# Side-chain requirements of a nanobody against cystatin-B

The nanobody covered a surface of cystatin-B, a cysteine protease inhibitor, made up of several strands, neighbouring loops and helices, and part of the N-terminal segment.

Target sequence (from Laurasiatheria): MMCGGSSATQPATAETQAIADQVKPQLEEQENKKYTIFKAVEFRSQVVAGTNYFIKVQVDDDEFVHIRVFQSLPHENKPLALSSYQTHKARHDELAYF

Starting nanobody: QVQLQESGGGLVQAGGSLRLSCAASGSSFLIIYMGWYRQAPGKEREFVAGIILDGSTYYADSVKGRFTISRDNAKNTVYLQMNSLKPEDTAVYYCAVQALRILGPGGGLGPAKTYWGQGTQVTVSS

Predicted starting complex, target first:
């Protein structure tokens, strides 16, 4: 049986940043704060019924957030969704599945 | 880039059957979704059927029970068996594929992108 694919952590790309930017308002609403720094630094992908992205985002000099973003199947025509996140992460904390 | 080649369209009488095929080619991609959309003149493109890696299938209500989607993973080919065709099924049928680019030898996967075929005409006469 073919299982969904998972990837190793990779450096963020412009596409990664675009994904992070689309869910930035959702995170800001949940945390009740505005981020003047919001730089995707690395990510990994997980294939489910759709795709999960786990992104390490720098929000201050030594402060990071790990976000999980869900991209639904093409026919569902849904916007990217912030499905979970972890705050107060360090630069070298491993970007794990959560 | 993923390249898509559709085939199997044509003219058929109402009540008849057709089988569409779409072969996907390209290197360094993981294909996670294959499906079919259709567009009749003057209408928006609409979803018909889709199939994902684990074999799960999805159908528009208008085709359930009449159309069957399947895939051959070894050939990266998706099929649409269309039975009990009606004049309202007349449209250009497009293959759609969602794939993630394989990023280097570390096995990283880029974000998912959707690729579209050129379309194949299906005409159902009354």
């Amino acid at each position: 049986m073919m299982c969904g694919g998972s990837s190793a952590t990779q450096p963020a790309t412009a596409e990664t940043q675009a994904i992070a930017d689309q869910v930035k308002p959702q995170l800001e609403e949940q945390e009740n704060k505005k981020y003047t720094i919001f730089k995707a630094v690395e990510f990994r992908s997980q294939v489910v019924a759709g795709t999960n992205y786990f992104i390490k985002v720098q929000v201050d000099d030594d402060e990071f957030v790990h976000i999980r973003v869900f991209q639904s199947l093409p026919h569902e025509n849904k916007p990217l969704a912030l499905s979970s996140y972890q705050t107060h992460k360090a630069r070298h904390d491993e970007l794990a599945y959560f | 880039q993923v390249q898509l080649q559709e085939s199997g369209g044509g003219l058929v009488q109402a009540g008849g059957s057709l089988r569409l095929s779409c072969a996907a080619s390209g290197s360094s991609f993981l294909i996670i979704y294959m499906g079919w959309y259709r567009q009749a003149p003057g209408k928006e493109r609409e979803f018909v059927a889709g199939i994902i890696l684990d074999g799960s299938t999805y159908y528009a209500d208008s085709v359930k029970g009449r159309f069957t989607i399947s895939r051959d993973n070894a050939k990266n080919t998706v099929y649409l068996q269309m039975n009990s065709l009606k004049p309202e099924d007349t449209a250009v049928y497009y293959c759609a594929v969602q794939a993630l680019r394989i990023l280097g030898p570390g096995g990283g996967l880029g974000p998912a992108k959707t690729y579209w075929g050129q379309g194949t005409q299906v005409t159902v006469s009354s």

Residues are numbered sequentially along each chain, not by an antibody scheme. All structures and changes in binding came from computation, not experiment.

At the outset, binder residues Y33, Y37, F47, I52, Y58 and Q98 surrounded target L73, P74 and H75, while binder I32 and L100 rested on target V47. The long CDR3 loop also reached target S7, I19, S45 and Y53. Each variant was made from, and compared with, the best design so far, termed the working design.

## 1. Positions 32 and 108

Mutating I to S at position 32 and G to T at position 108 was predicted to leave binding about the same. Serine gave up most of the contact with target V47, while threonine settled against target Q10 and the binder's G110 backbone gained a hydrogen bond to target S45. Losses and gains may have cancelled, and neither mutation was kept.

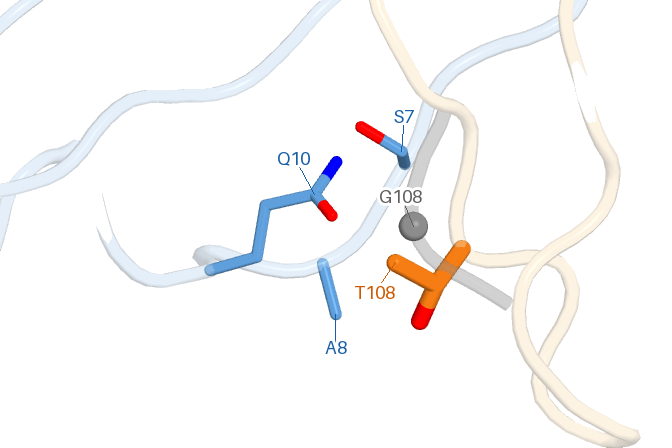
G to T at position 108 near target S7, A8 and Q10, with the old side chain gray, the new one orange and target residues blue. Throughout, dashed lines are the polar contacts of just the one model drawn; only those that persist from model to model count as bonds in the text.

## 2. Position 103

L to Q at position 103 was predicted to improve binding, and this variant became the working design. Leucine had grazed target Q10 and F43, whereas glutamine grazed only Q10. An amide may suit this polar neighbour better, although such light contacts did not establish the cause.

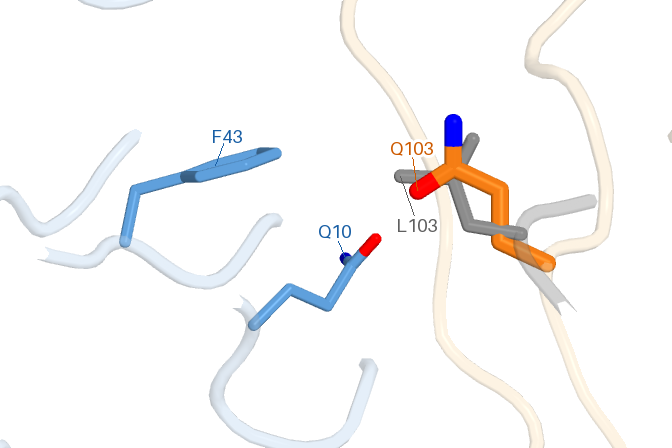
L to Q at position 103, with target Q10 and F43.

## 3. Position 108

Alone, G to T at position 108 was expected to reduce affinity sharply. Glycine had lain lightly against target S7, A8 and Q10, and the variant could not be placed reliably on the target. The same mutation had been tolerated alongside binder S32 and L103, so its effect apparently depended on the surrounding sequence.

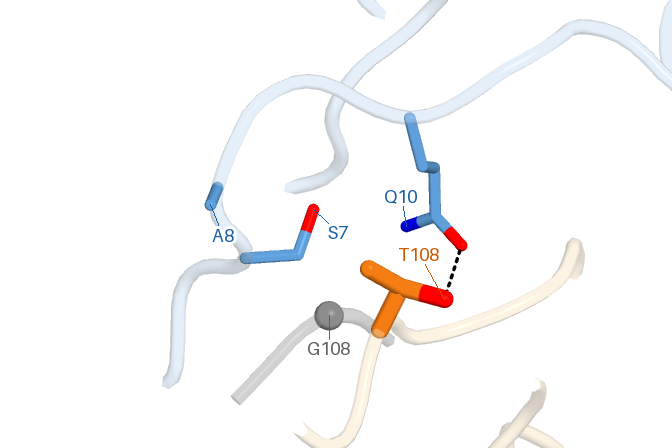
G to T at position 108, with target S7, A8 and Q10.

## 4. Position 98

Changing Q to L at position 98 was predicted to impair binding severely. Glutamine had rested on target P74, but leucine yielded no dependable model of the complex. The amide may have served a polar role that hydrocarbon could not fill.

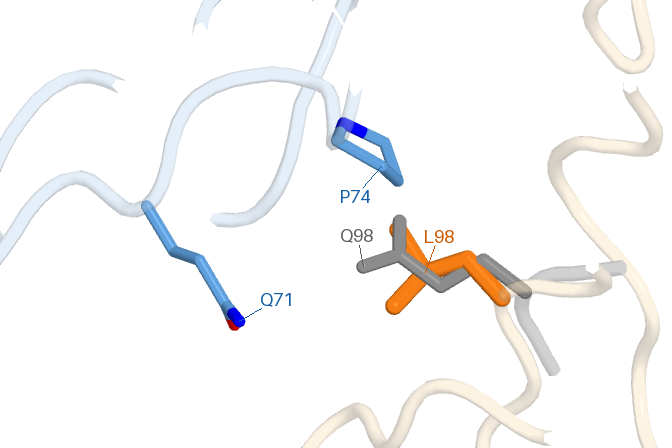
Q to L at position 98, with target Q71 and P74.

## 5. Positions 100 and 107

Together, L to I at position 100 and G to N at position 107 were expected to reduce affinity greatly. Leucine had packed against target V47, and glycine had brushed target S7 and A8. The new arrangement was uncertain, and the two effects could not be separated.

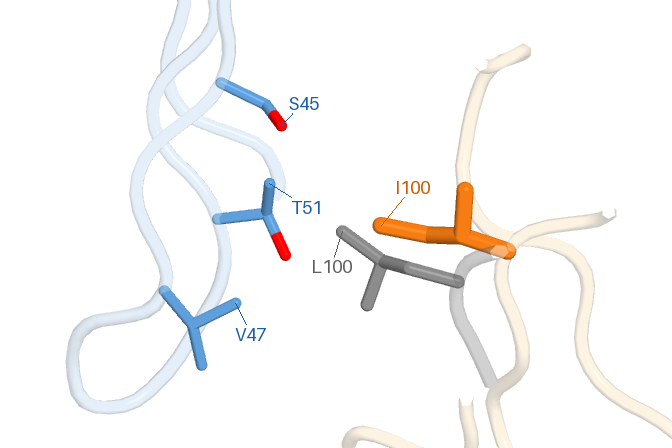
L to I at position 100, with target S45, V47 and T51.

## 6. Position 52

In CDR2, I to L at position 52 was predicted to impair binding. Isoleucine had spanned target A49 and L73, whereas leucine retained only L73. Because the two side chains are isomers, the loss pointed to shape rather than size.

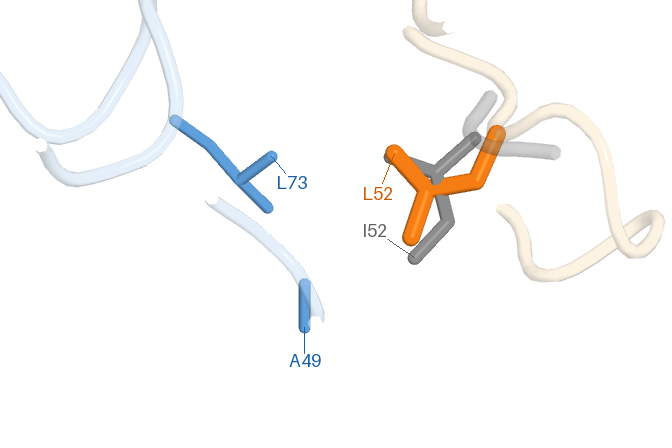
I to L at position 52, with target A49 and L73.

## 7. Position 53

L to I at position 53 was expected to reduce affinity. Neither side chain at this CDR2 position touched the target consistently, so contacts left the result unexplained.

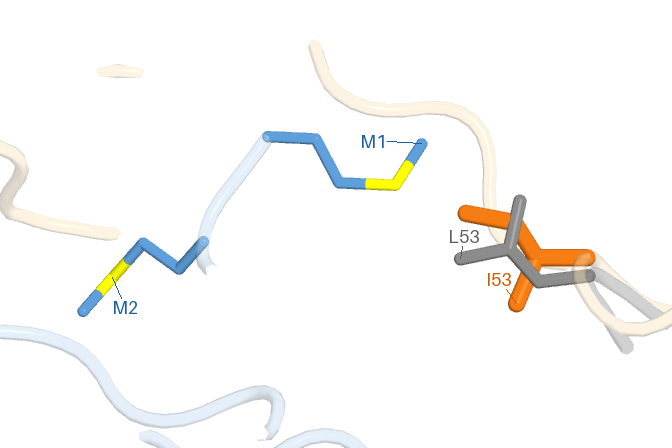
L to I at position 53, with target M1 and M2.

## 8. Positions 30 and 110

Pairing L to G at position 30 with G to P at position 110 was predicted to impair binding greatly. Binder L30 had skimmed target V47, and binder G110 had skimmed target Q10, F43 and S45. No trustworthy complex emerged. Proline restricts the backbone and may have distorted CDR3, although glycine could also have loosened CDR1.

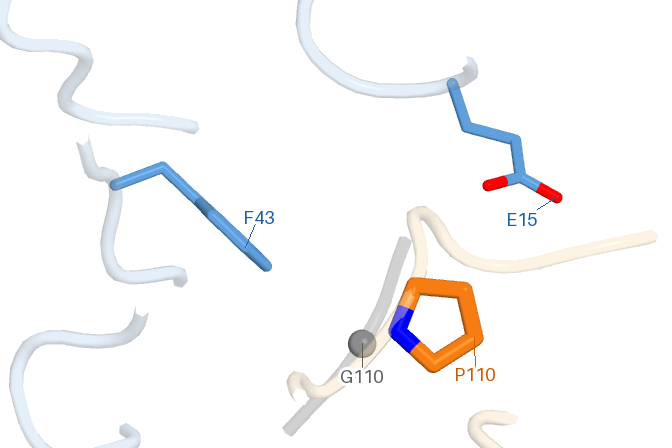
G to P at position 110, with target E15 and F43.

## 9. Position 109

A large reduction in affinity was expected from L to Q at position 109. Leucine had packed against target S7 while its backbone hydrogen-bonded to target S7, Q10 and S45. The variant's placement was unreliable, perhaps because the nonpolar side chain had helped to seat that backbone.

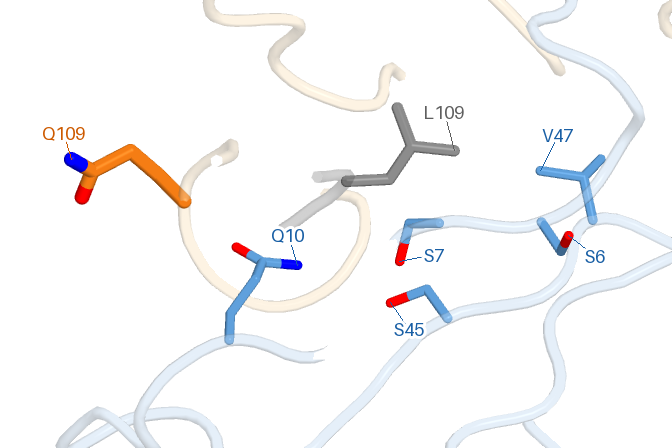
L to Q at position 109, overlaid on the earlier design's pose, with target S6, S7, Q10, S45 and V47.

## 10. Position 111

P to R at position 111 was predicted to impair binding severely. Proline had occupied a hydrophobic patch formed by target I19, F43 and Y53, and arginine gave no credible binding orientation. A long, charged side chain was probably costly to bury there.

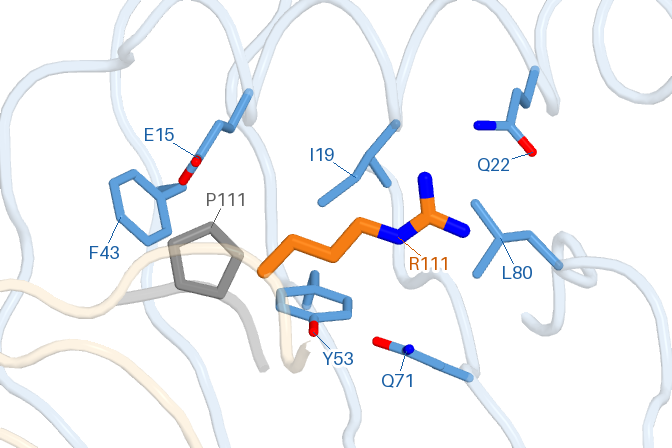
P to R at position 111, with target residues including E15, I19, F43 and Y53.

## 11. Positions 106 and 114

Expected affinity was essentially unchanged by G to S at position 106 with T to S at position 114. Position 106 kept its glancing contact with target A8, and position 114 lost one with target P74. Both appeared peripheral, and the mutations were not retained.

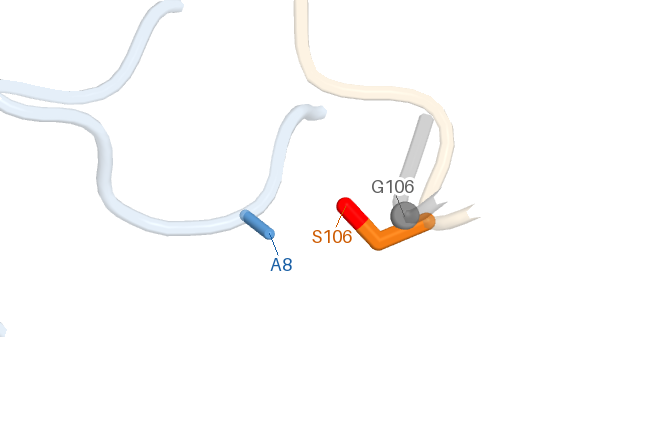
G to S at position 106, with target A8.

## 12. Position 109

Mutating L to Y at position 109 was expected to reduce affinity greatly. Tyrosine lay against target S6 and S7 and kept the backbone hydrogen bonds to Q10 and S45, but lost the one to S7. The bulkier ring may have shifted the loop.

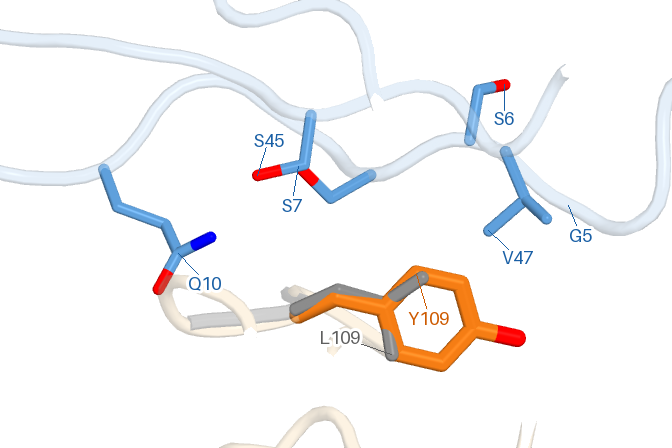
L to Y at position 109, with target G5, S6, S7, Q10, S45 and V47.

## 13. Position 52

I to V at position 52 was predicted to impair binding. Like leucine, valine held target L73 but lost A49. It branches as isoleucine does but is one carbon smaller, suggesting that reach mattered as well as shape.

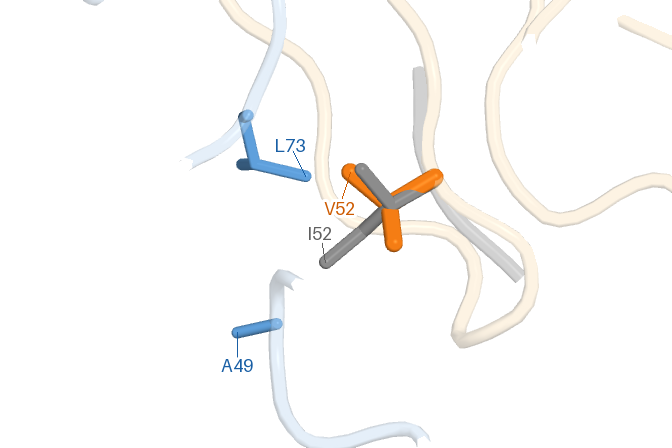
I to V at position 52, with target A49 and L73.

## 14. Position 100

Reduced affinity was expected for L to F at position 100. Phenylalanine kept target V47 and added M2 and S45, while binder P111 reached target E15. However, the binder's L109 backbone lost its hydrogen bond to target S45, which may have outweighed the extra packing.

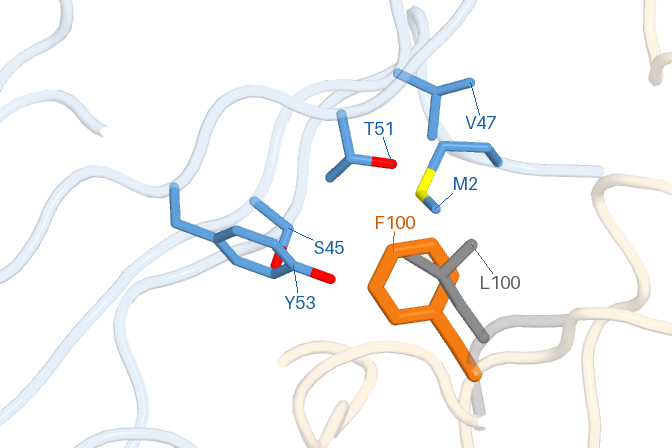
L to F at position 100, with target M2, S45, V47, T51 and Y53.

## 15. Positions 32 and 112

I to M at position 32 with A to P at position 112 was predicted to impair binding drastically. Isoleucine had rested on target V47, and the alanine backbone had hydrogen-bonded to target Y53. The variant could not be positioned with confidence. Proline, being rigid and lacking a backbone NH, may have disrupted that bond, but neither mutation was tested alone.

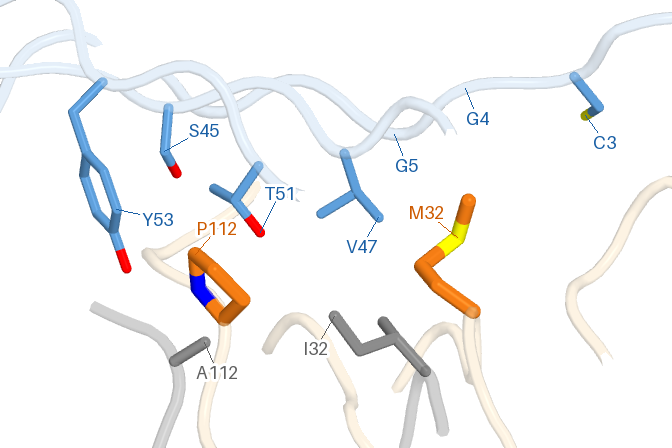
A to P at position 112 and I to M at position 32, with target residues including S45, V47, T51 and Y53.

## 16. Position 111

P to I at position 111 was expected to enhance affinity and was carried into the working design. Isoleucine covered target I19, F43 and Y53 as proline had, and the binder's G110 backbone gained a hydrogen bond to target S45. It plausibly preserved the hydrophobic fit while freeing the adjacent backbone.

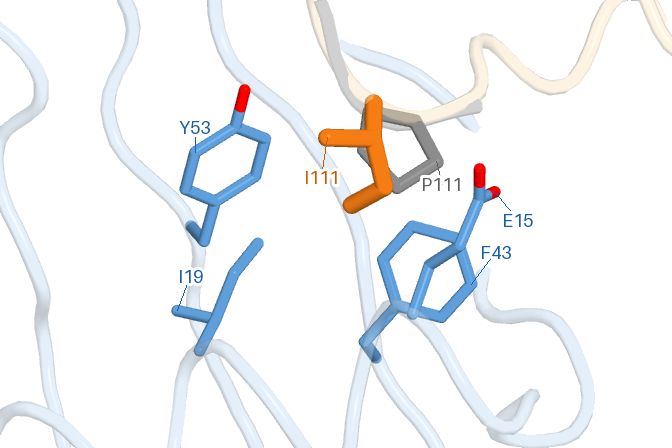
P to I at position 111, with target E15, I19, F43 and Y53.

## 17. Positions 98 and 109

Combining Q to Y at position 98 with L to F at position 109 was predicted to impair binding greatly. Tyrosine kept target P74, reached Q71 and hydrogen-bonded to T51. Phenylalanine spread over target G5, S6 and S7, but lost the backbone hydrogen bonds to S7 and S45. This resembled variant 12, although position 98 could also have contributed.

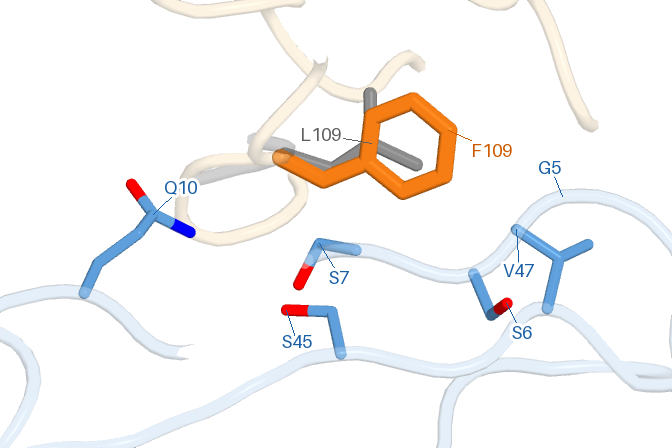
L to F at position 109, with target G5, S6, S7, Q10, S45 and V47.

## 18. Positions 29 and 107

F to Y at position 29 with G to N at position 107 was predicted to improve binding, and both were kept. Position 29, in CDR1, had no persistent target contact before or after, and position 107 lost a faint one with target S7. Contacts therefore did not explain the gain, and neither mutation could be credited alone.

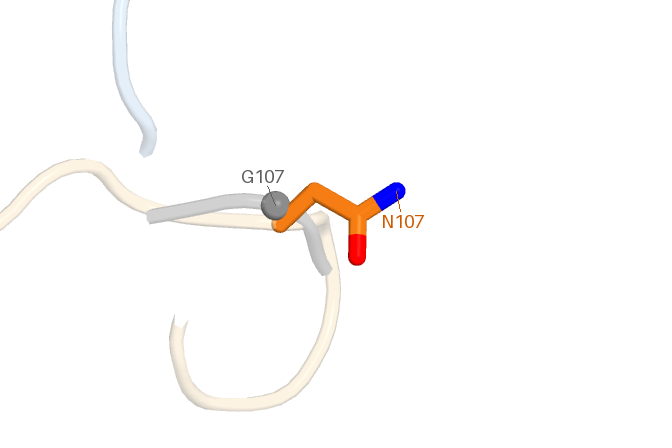
G to N at position 107, with no target residue near enough to draw.

## What the target favors

Variant 18 was the best design overall, with predicted binding far better than at the start. It carried F to Y at position 29, L to Q at position 103, G to N at position 107 and P to I at position 111.

Final sequence: QVQLQESGGGLVQAGGSLRLSCAASGSSYLIIYMGWYRQAPGKEREFVAGIILDGSTYYADSVKGRFTISRDNAKNTVYLQMNSLKPEDTAVYYCAVQALRIQGPGNGLGIAKTYWGQGTQVTVSS

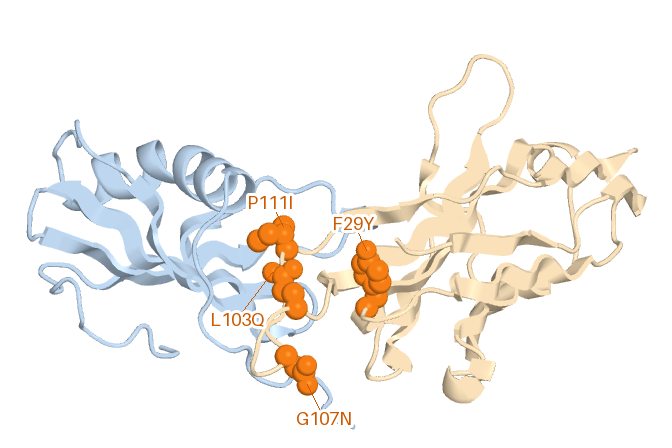
The final complex, with the target pale blue, the binder pale orange and side chains that differ from the start as orange spheres.

In this confidently modelled interface, binder Y33, Y37, F47 and Y58 enclosed target H75, with Y33 and Y37 supplying hydrogen bonds, although these aromatics were never varied. The backbone of binder L109, G110 and A112 hydrogen-bonded across target S7, Q10, S45 and Y53. Binder Q103 now hydrogen-bonded to target Q10, and binder K113 formed a salt bridge with target E15.

The predictions favored keeping that backbone network, supported by closely fitting aliphatic side chains: isoleucine at position 52 across target A49 and L73, leucine at 100 on V47, leucine at 109 on S7, and isoleucine at 111 on I19, F43 and Y53. They preferred glutamine to leucine at positions 98 and 103. They disfavored leucine or valine at 52, aromatic rings at 100 or 109, glutamine at 109, arginine at 111 and, on the evidence of paired mutations only, proline at 110 or 112. Extra packing was not favored when it came at the expense of CDR3 backbone hydrogen bonds.